# Mutations in a minibinder against a MarR family regulator

The target was a MarR family winged helix-turn-helix transcriptional regulator from Nitrobacteraceae.

Target sequence: MSKPKAGAERYLTYRLDVLSTGAIRMANEVYTASCGLEVRELRILRLIDDNPGITFSDLTEETRFERSLASRLLNGLLREGLVDRENSATDARVFHLRTTATGRERRRLATRIGQKLEAHLLKPLSEAQRAALLESVELLTDWVYGDFARDLDVQVGAKPKA

Starting binder sequence: SSSSRRESLKRVVIAVAFLKELDDDDAEEDIRIVMSIFNEEDQKLFRELLSMDPEIVKILFKLFMQ

Here is the predicted structure of the unmutated complex.
């Protein structure tokens, strides 16, 4: 993937992927040095901290991670003592997740670091450019996870059974 | 081995540089959390860099990130 097709380089989705990949690689240098965790581990930690008692099934659904990846990342957080789990009293295969005191400290530090990284990423942009960019990303995100797939399916002509 | 020591130095420099940029009321807590991630050898280096002039730490950071 070191030499993308010329046409693909012009598409918004390709450009966003290139931007995101480079930014995440730099962020991981800082997060691992400062928090001992990478972006994907921090995504899980933040989600659990924001939703104490979340089940593993809900965690995989919210992160959109494959279950095997989510399990490996979670096991790392458990081993480091950042997250605790409790099995459900009614179903031993269901477990609930909470941050520990150490996990909450780590998450708070990661948040402050993330704010600095975000400011650095956006440094070349004016305030107006930042606002317009964020608004546009939100509009497209809402579109993609809302009516985009339904609208596209109608245009392609194939329809599921009624 | 010199590659490993360079990577350790890089990580400590990055950590210290970002701690100096956080500039908040939680500085002591932040230092404790970050230091706990490093082994004893790197903790010693961490303390040395933390006491240095911030401008020197910024120069080191730029050298590692170019």
């Amino acid at each position: 993937m070191s030499k993308p097709k010329a046409g693909a380089e012009r598409y918004l989705t390709y450009r966003l992927d290139v931007l995101s990949t480079g930014a995440i690689r730099m962020a991981n240098e800082v997060y691992t040095a400062s928090c001992g965790l990478e972006v994907r581990e921090l995504r899980i930690l933040r989600l659990i901290d924001d939703n104490p008692g979340i089940t593993f099934s809900d965690l995989t659904e919210e992160t959109r991670f494959e279950r095997s990846l989510a399990s490996r990342l979670l096991n790392g957080l458990l081993r480091e003592g950042l997250v605790d789990r409790e099995n459900s009293a009614t179903d031993a295969r269901v477990f609930h997740l909470r941050t520990t005191a150490t996990g909450r400290e780590r998450r708070r530090l990661a948040t402050r670091i993330g704010q600095k990284l975000e400011a650095h990423l956006l440094k070349p942009l004016s305030e107006a450019q930042r606002a317009a960019l964020l608004e546009s990303v939100e509009l497209l995100t809402d579109w993609v996870y809302g009516d985009f797939a339904r609208d596209l399916d109608v245009q392609v002509g194939a329809k599921p059974k009624a | 081995s010199s590659s490993s020591r360079r990577e350790s130095l890089k990580r400590v420099v990055i950590a210290v540089a970002f701690l100096k940029e956080l500039d908040d009321d939680d500085a002591e807590e932040d230092i404790r959390i970050v230091m706990s991630i490093f082994n004893e050898e790197d903790q010693k280096l961490f303390r040395e860099l933390l006491s240095m002039d911030p401008e020197i730490v910024k120069i080191l950071f730029k050298l590692f990130m170019q």

All structures and changes in binding were computed predictions rather than measurements.

## Candidate 1

For arginine 11 to lysine and phenylalanine 18 to leucine, both in the binder's first helix, the predicted binding verdict was neutral. Lys11 rested against target Ala33, which arginine had only grazed. Leu18 kept the contact with target Val30 but exchanged Leu117 for Ile113, suggesting that an aromatic ring was dispensable here. The starting design was retained.

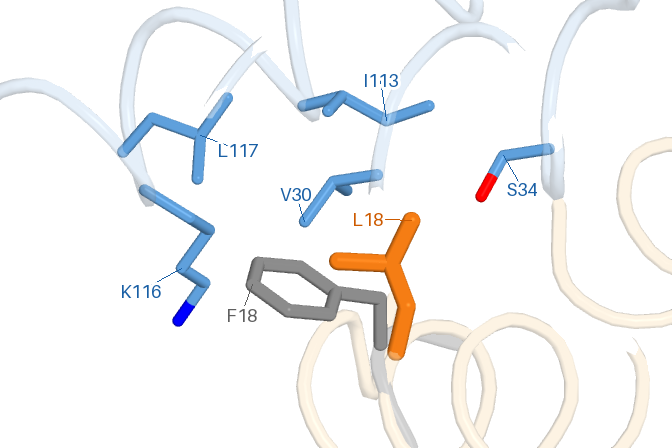
Phenylalanine 18 to leucine near target Val30, Ile113 and Leu117, with the old side chain gray, the new one orange and target residues blue. Throughout, dashed lines are the polar contacts of just the one model drawn; the discussion ignores those that don't recur across predictions.

## Candidate 2

Valine 34 to threonine, in the second helix, rendered the binder more potent in the prediction. Threonine, similar to valine in shape, still lay against target Ser34 and added a hydrogen bond to its backbone. The new hydroxyl probably explained the gain, and this became the best design so far.

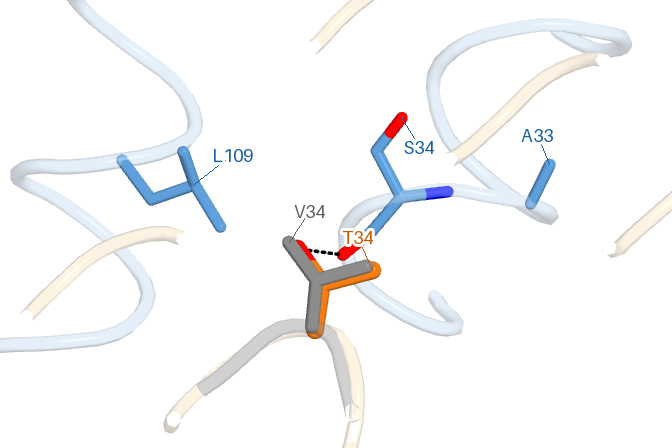
Valine 34 to threonine beside target Ser34.

## Candidate 3

In this binder, leucine 22 to isoleucine, threonine 34 to valine and isoleucine 37 to leucine reduced predicted binding. Loop residue 22 lost target Arg112 and only brushed Ile113 and Lys116, while Leu37 kept target Cys35 but lost Gly36. Val34 gave up the hydrogen bond, a likely contributor given the previous candidate. The mutations were discarded.

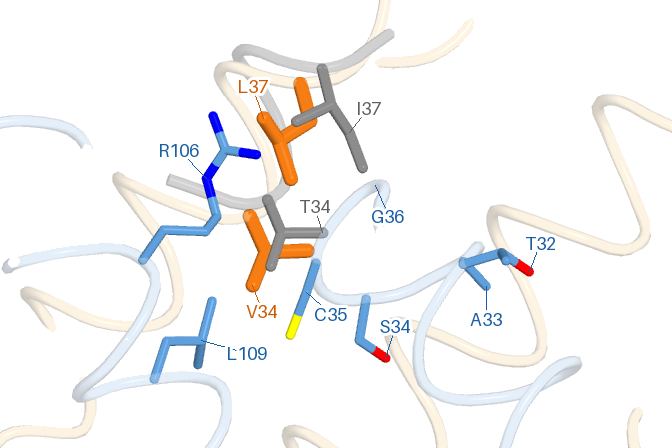
Isoleucine 37 to leucine and threonine 34 to valine near target Ser34, Cys35 and Gly36.

## Candidate 4

With aspartate 26 to asparagine and isoleucine 59 to glutamate, the candidate was expected to come out ahead of the best design so far. Loop residue Asn26 still leaned on target Arg112 but no longer formed a salt bridge. Position 59, in the fourth helix, made no lasting target contact before or after. These contacts did not explain the gain. Both mutations were kept.

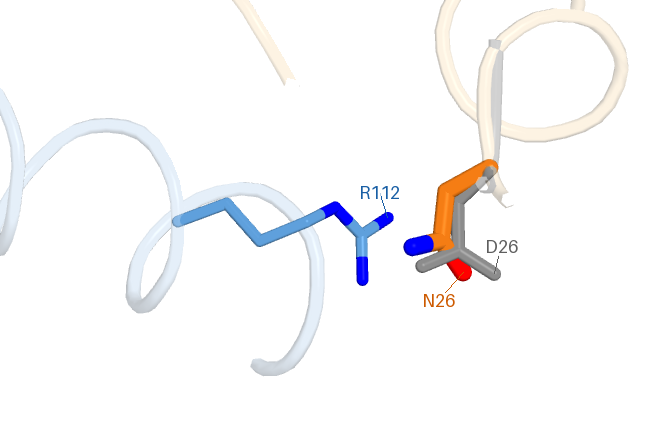
Aspartate 26 to asparagine beside target Arg112.

## Candidate 5

With leucine 22 to glycine and glutamate 29 to aspartate, the modelled binder held the target about as firmly. Gly22 lost target Arg112 and Ile113, and the shorter Asp29, in the second helix, lost salt bridges to target Arg108 and Arg112. New hydrogen bonds from binder Phe18 and Glu21 to target Lys116 and His120, respectively, may have compensated. Neither mutation was kept.

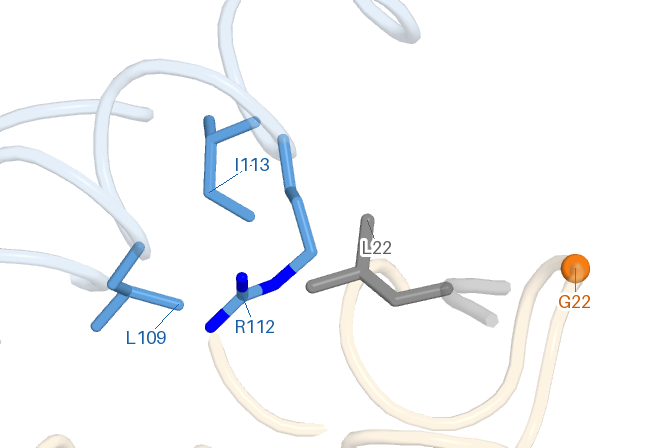
Leucine 22 to glycine near target Arg112 and Ile113.

## Candidate 6

Introduced into the best design so far, aspartate 25 to glutamate produced essentially no change in predicted binding. The loop position kept its charge and engaged the target with neither side chain. The mutation was set aside.

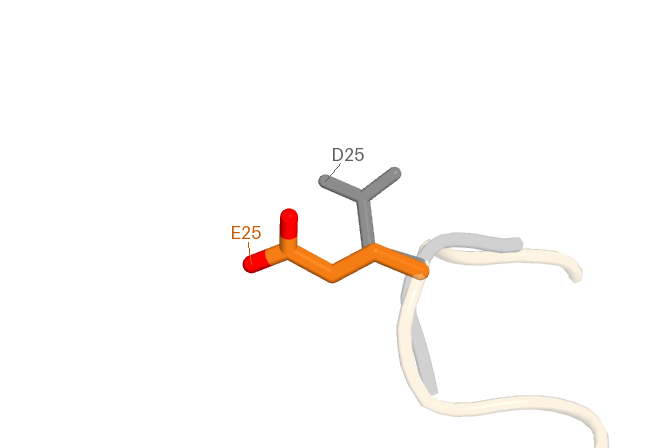
Aspartate 25 to glutamate, with no target residue close enough to draw.

## Candidate 7

For glutamate 21 to alanine, in the first helix, the computed verdict was neutral. A backbone hydrogen bond with target Lys116 survived, so the acidic side chain apparently added little. Glu21 was retained.

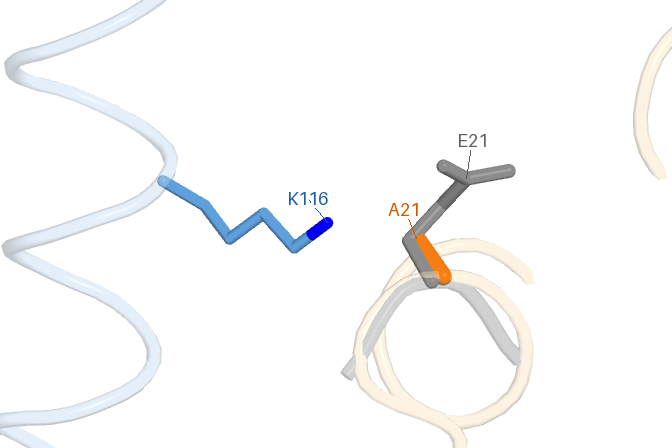
Glutamate 21 to alanine beside target Lys116.

## Candidate 8

Asparagine 26 to threonine, aspartate 30 to tyrosine and isoleucine 37 to valine rendered the binder far less potent in the prediction. Thr26 gained a hydrogen bond to target Arg112, while Val37 lost target Cys35. In the second helix, Tyr30 spread over target Ser34, Leu109 and Ile113 but forfeited the salt bridge to Arg112. Binder Leu22 and Glu29 also lost contacts, suggesting that the bulky ring disturbed its neighbors. All were discarded.

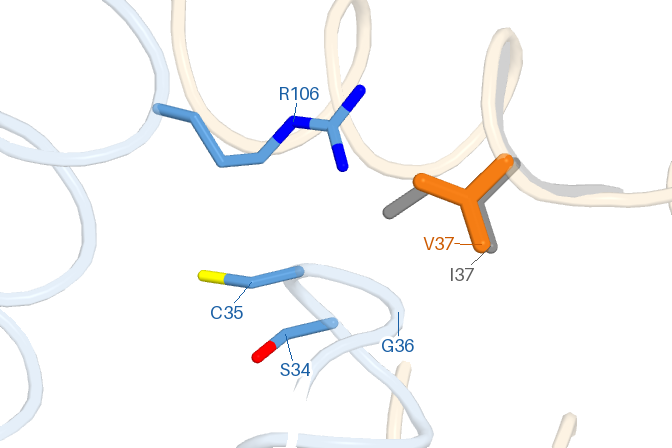
Isoleucine 37 to valine near target Cys35 and Gly36.

## Candidate 9

In this binder, aspartate 24 to glutamate and isoleucine 33 to valine boosted predicted binding. Loop position 24 had no persistent target contact either way. Val33, in the second helix, kept target Glu105 and Leu109 and added Arg106. The smaller side chain may have let the helix settle closer, although its effect was not isolated. Both mutations were carried forward.

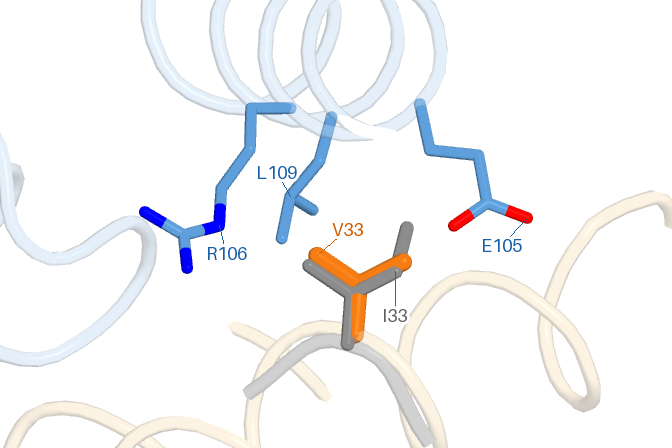
Isoleucine 33 to valine against target Glu105, Arg106 and Leu109.

## Candidate 10

With leucine 22 to valine and asparagine 26 to leucine, the candidate was expected to fall far behind the best design so far. Val22 lost target Lys116, and Leu26 lost target Arg112. Binder Glu29 also gave up its salt bridge to that arginine and approached the like-charged target Glu105. Because glycine had been tolerated at position 22, altered loop shape seemed a likelier cause than lost bulk. Neither mutation was kept.

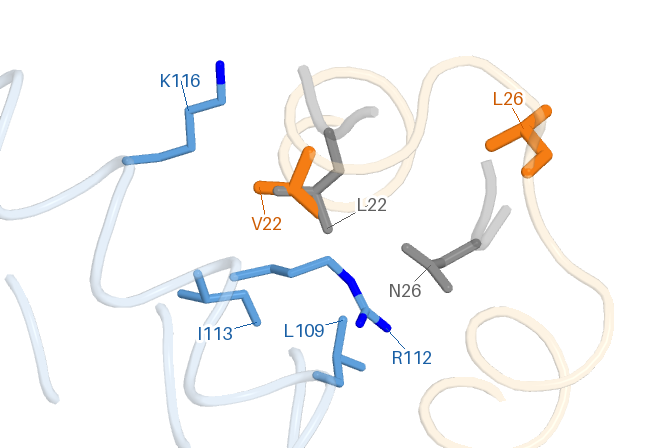
Leucine 22 to valine and asparagine 26 to leucine near target Arg112, Ile113 and Lys116.

## Candidate 11

With alanine 15 to phenylalanine and aspartate 30 to methionine, the modelled binder held the target far less firmly. It could not be placed reliably, leaving the new contacts unknown. Ala15, in the first helix, had sat against target Ala33, where a ring might not fit, and methionine could not replace the charge pairing with target Arg112. Both mutations were dropped.

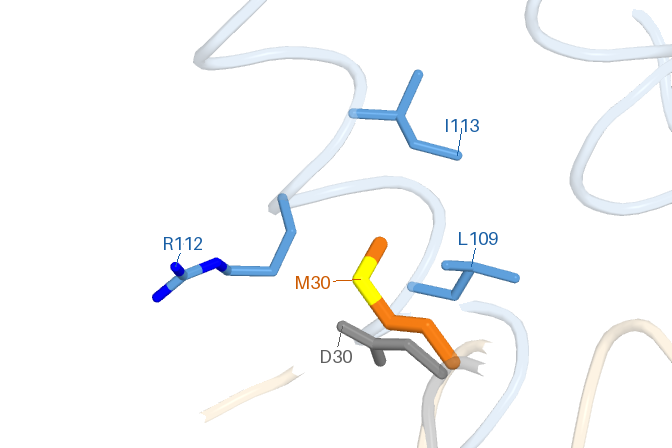
Aspartate 30 to methionine near target Leu109 and Arg112.

## Candidate 12

Introduced into the best design so far, phenylalanine 18 to tyrosine, glutamate 29 to arginine and aspartate 30 to glutamate produced a large predicted loss in binding. Tyr18 added target Ile113 and Lys116, and Glu30 preserved the salt bridge to target Arg112. Arg29, however, replaced its predecessor's salt bridges with a probably repulsive approach to target Arg108, and binder Arg32 parted from target Glu105. The candidate was discarded.

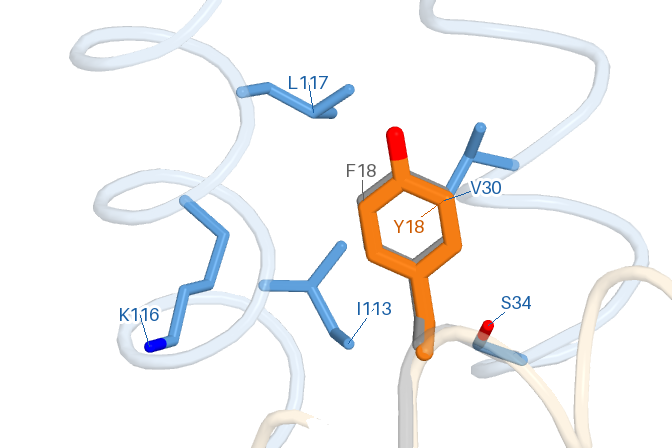
Phenylalanine 18 to tyrosine near target Val30, Ile113, Lys116 and Leu117.

## Candidate 13

For aspartate 30 to alanine and threonine 34 to tyrosine, the predicted verdict was strongly unfavorable. No dependable binding arrangement emerged. Alanine could not pair with target Arg112, and tyrosine was probably too large to reproduce threonine's hydrogen bond with target Ser34. Neither was kept.

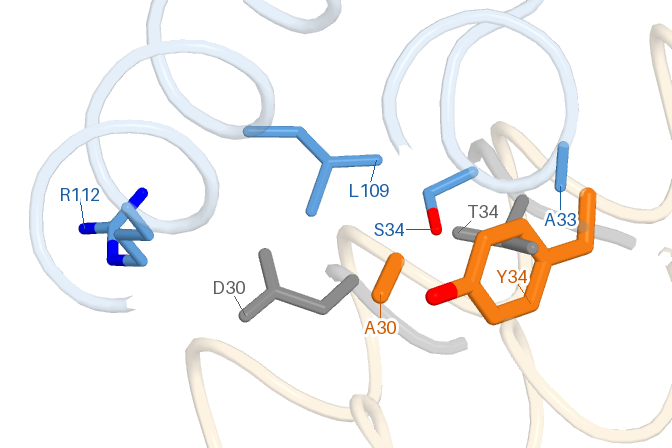
Threonine 34 to tyrosine and aspartate 30 to alanine near target Ser34, Leu109 and Arg112.

## Candidate 14

Phenylalanine 18 to alanine, aspartate 25 to glutamate and lysine 62 to aspartate rendered the binder more potent in the prediction. Ala18 lost target Leu117 and only skimmed Val30, and binder Glu21 lost its hydrogen bond with target Lys116. Position 25 and fourth-helix position 62 remained without stable target contacts. The contacts left the gain unexplained, although Glu25 alone had earlier been neutral. All three were carried forward.

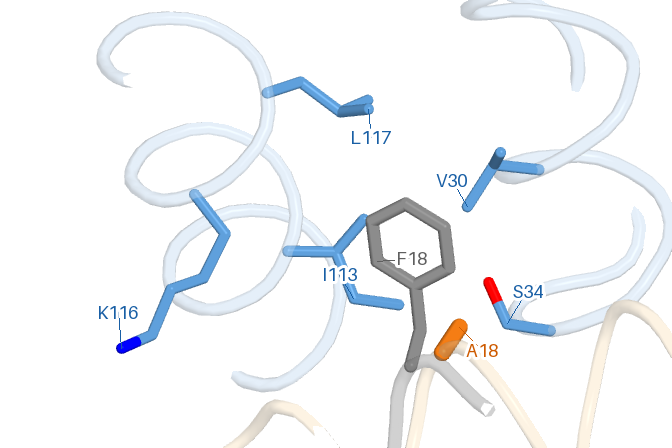
Phenylalanine 18 to alanine near target Val30 and Leu117.

## Candidate 15

In this binder, lysine 20 to asparagine and phenylalanine 38 to methionine boosted predicted binding. Position 20, in the first helix, held no regular target contact, and loop residue 38 only grazed target Ala33 in either form. Binder Lys10 lost its salt bridge to target Glu29. Nothing in these contacts accounted for the improvement. Both mutations were kept.

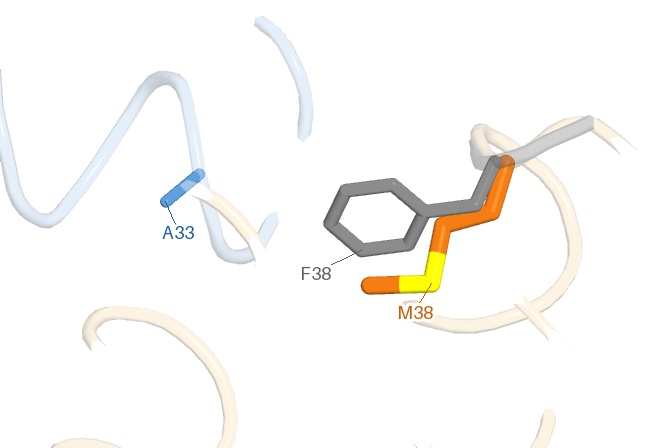
Phenylalanine 38 to methionine beside target Ala33.

## Candidate 16

With alanine 15 to methionine and aspartate 30 to glutamate, the candidate was expected to come out far behind the best design so far. Its position on the target was uncertain. Methionine may have crowded target Ala33, and glutamate, despite keeping the charge, may have been too long for the site by target Leu109 and Arg112. Both were dropped.

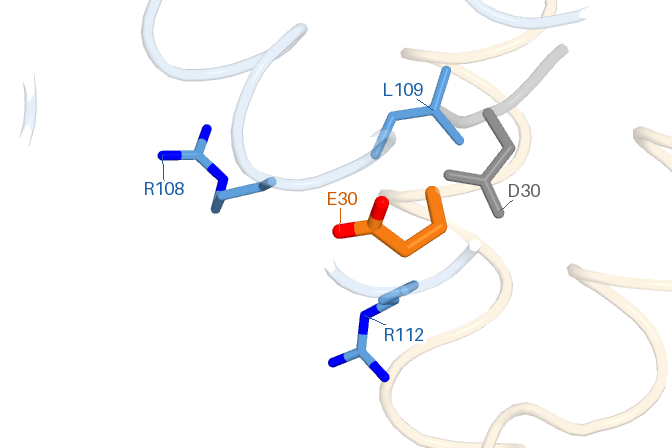
Aspartate 30 to glutamate near target Leu109 and Arg112.

## Candidate 17

With glutamate 29 to tyrosine and aspartate 30 to glutamine, the modelled binder held the target far less firmly. Tyr29 lay against target Glu105 and Arg108, and Gln30 still touched target Leu109. Both positions lost their salt bridges, suggesting that neutral contacts could not replace acids facing target Arg108 and Arg112. Neither mutation was kept.

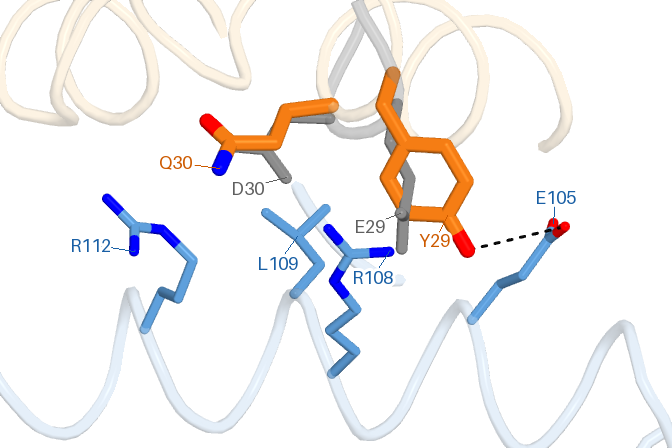
Glutamate 29 to tyrosine and aspartate 30 to glutamine near target Glu105, Arg108, Leu109 and Arg112.

## The final design and what the predictions favored

Candidate 15 was the best overall, with a confidently modelled interface and far better predicted binding than the starting design.

Final binder sequence: SSSSRRESLKRVVIAVAALNELDEENAEEDIRVTMSIMNEEDQKLFRELLSMDPEIVKELFDLFMQ

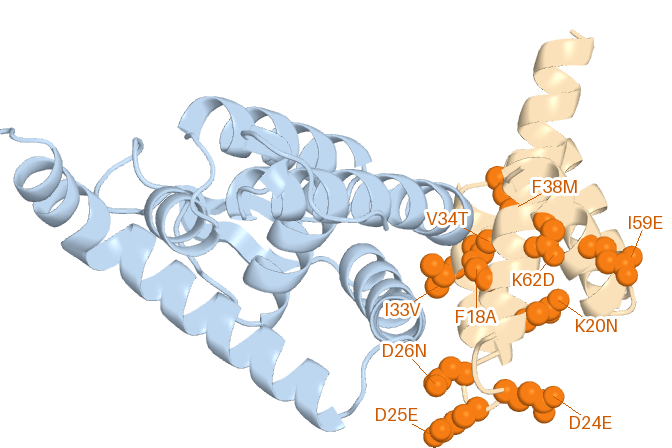
The final complex, with the target pale blue, the binder pale orange and side chains differing from the start as orange spheres.

The predictions favored a binder whose second helix matched the target's charges, with Asp30 facing target Arg112, Glu29 facing target Arg108 and Arg112, and Arg32 facing target Glu105. Every candidate that replaced Asp30 fared far worse, even with glutamate, although each carried other mutations too.

Compact side chains were favored nearby: Val33 against target Leu109, Ile37 against target Cys35, and Thr34 bonded to the backbone of target Ser34, the only gain isolated to one mutation. Binder Ile14 and Ala15 covered target Ala33, Leu22 and Asn26 rested on target Arg112, and Met65 met target Met26. Position 18 needed no aromatic ring.

With the caution that these mutations came in combinations, the predictions argued against bulk at binder positions 15 and 34, valine or isoleucine at 22, leucine at 26, a positive charge at 29, and any replacement of Asp30.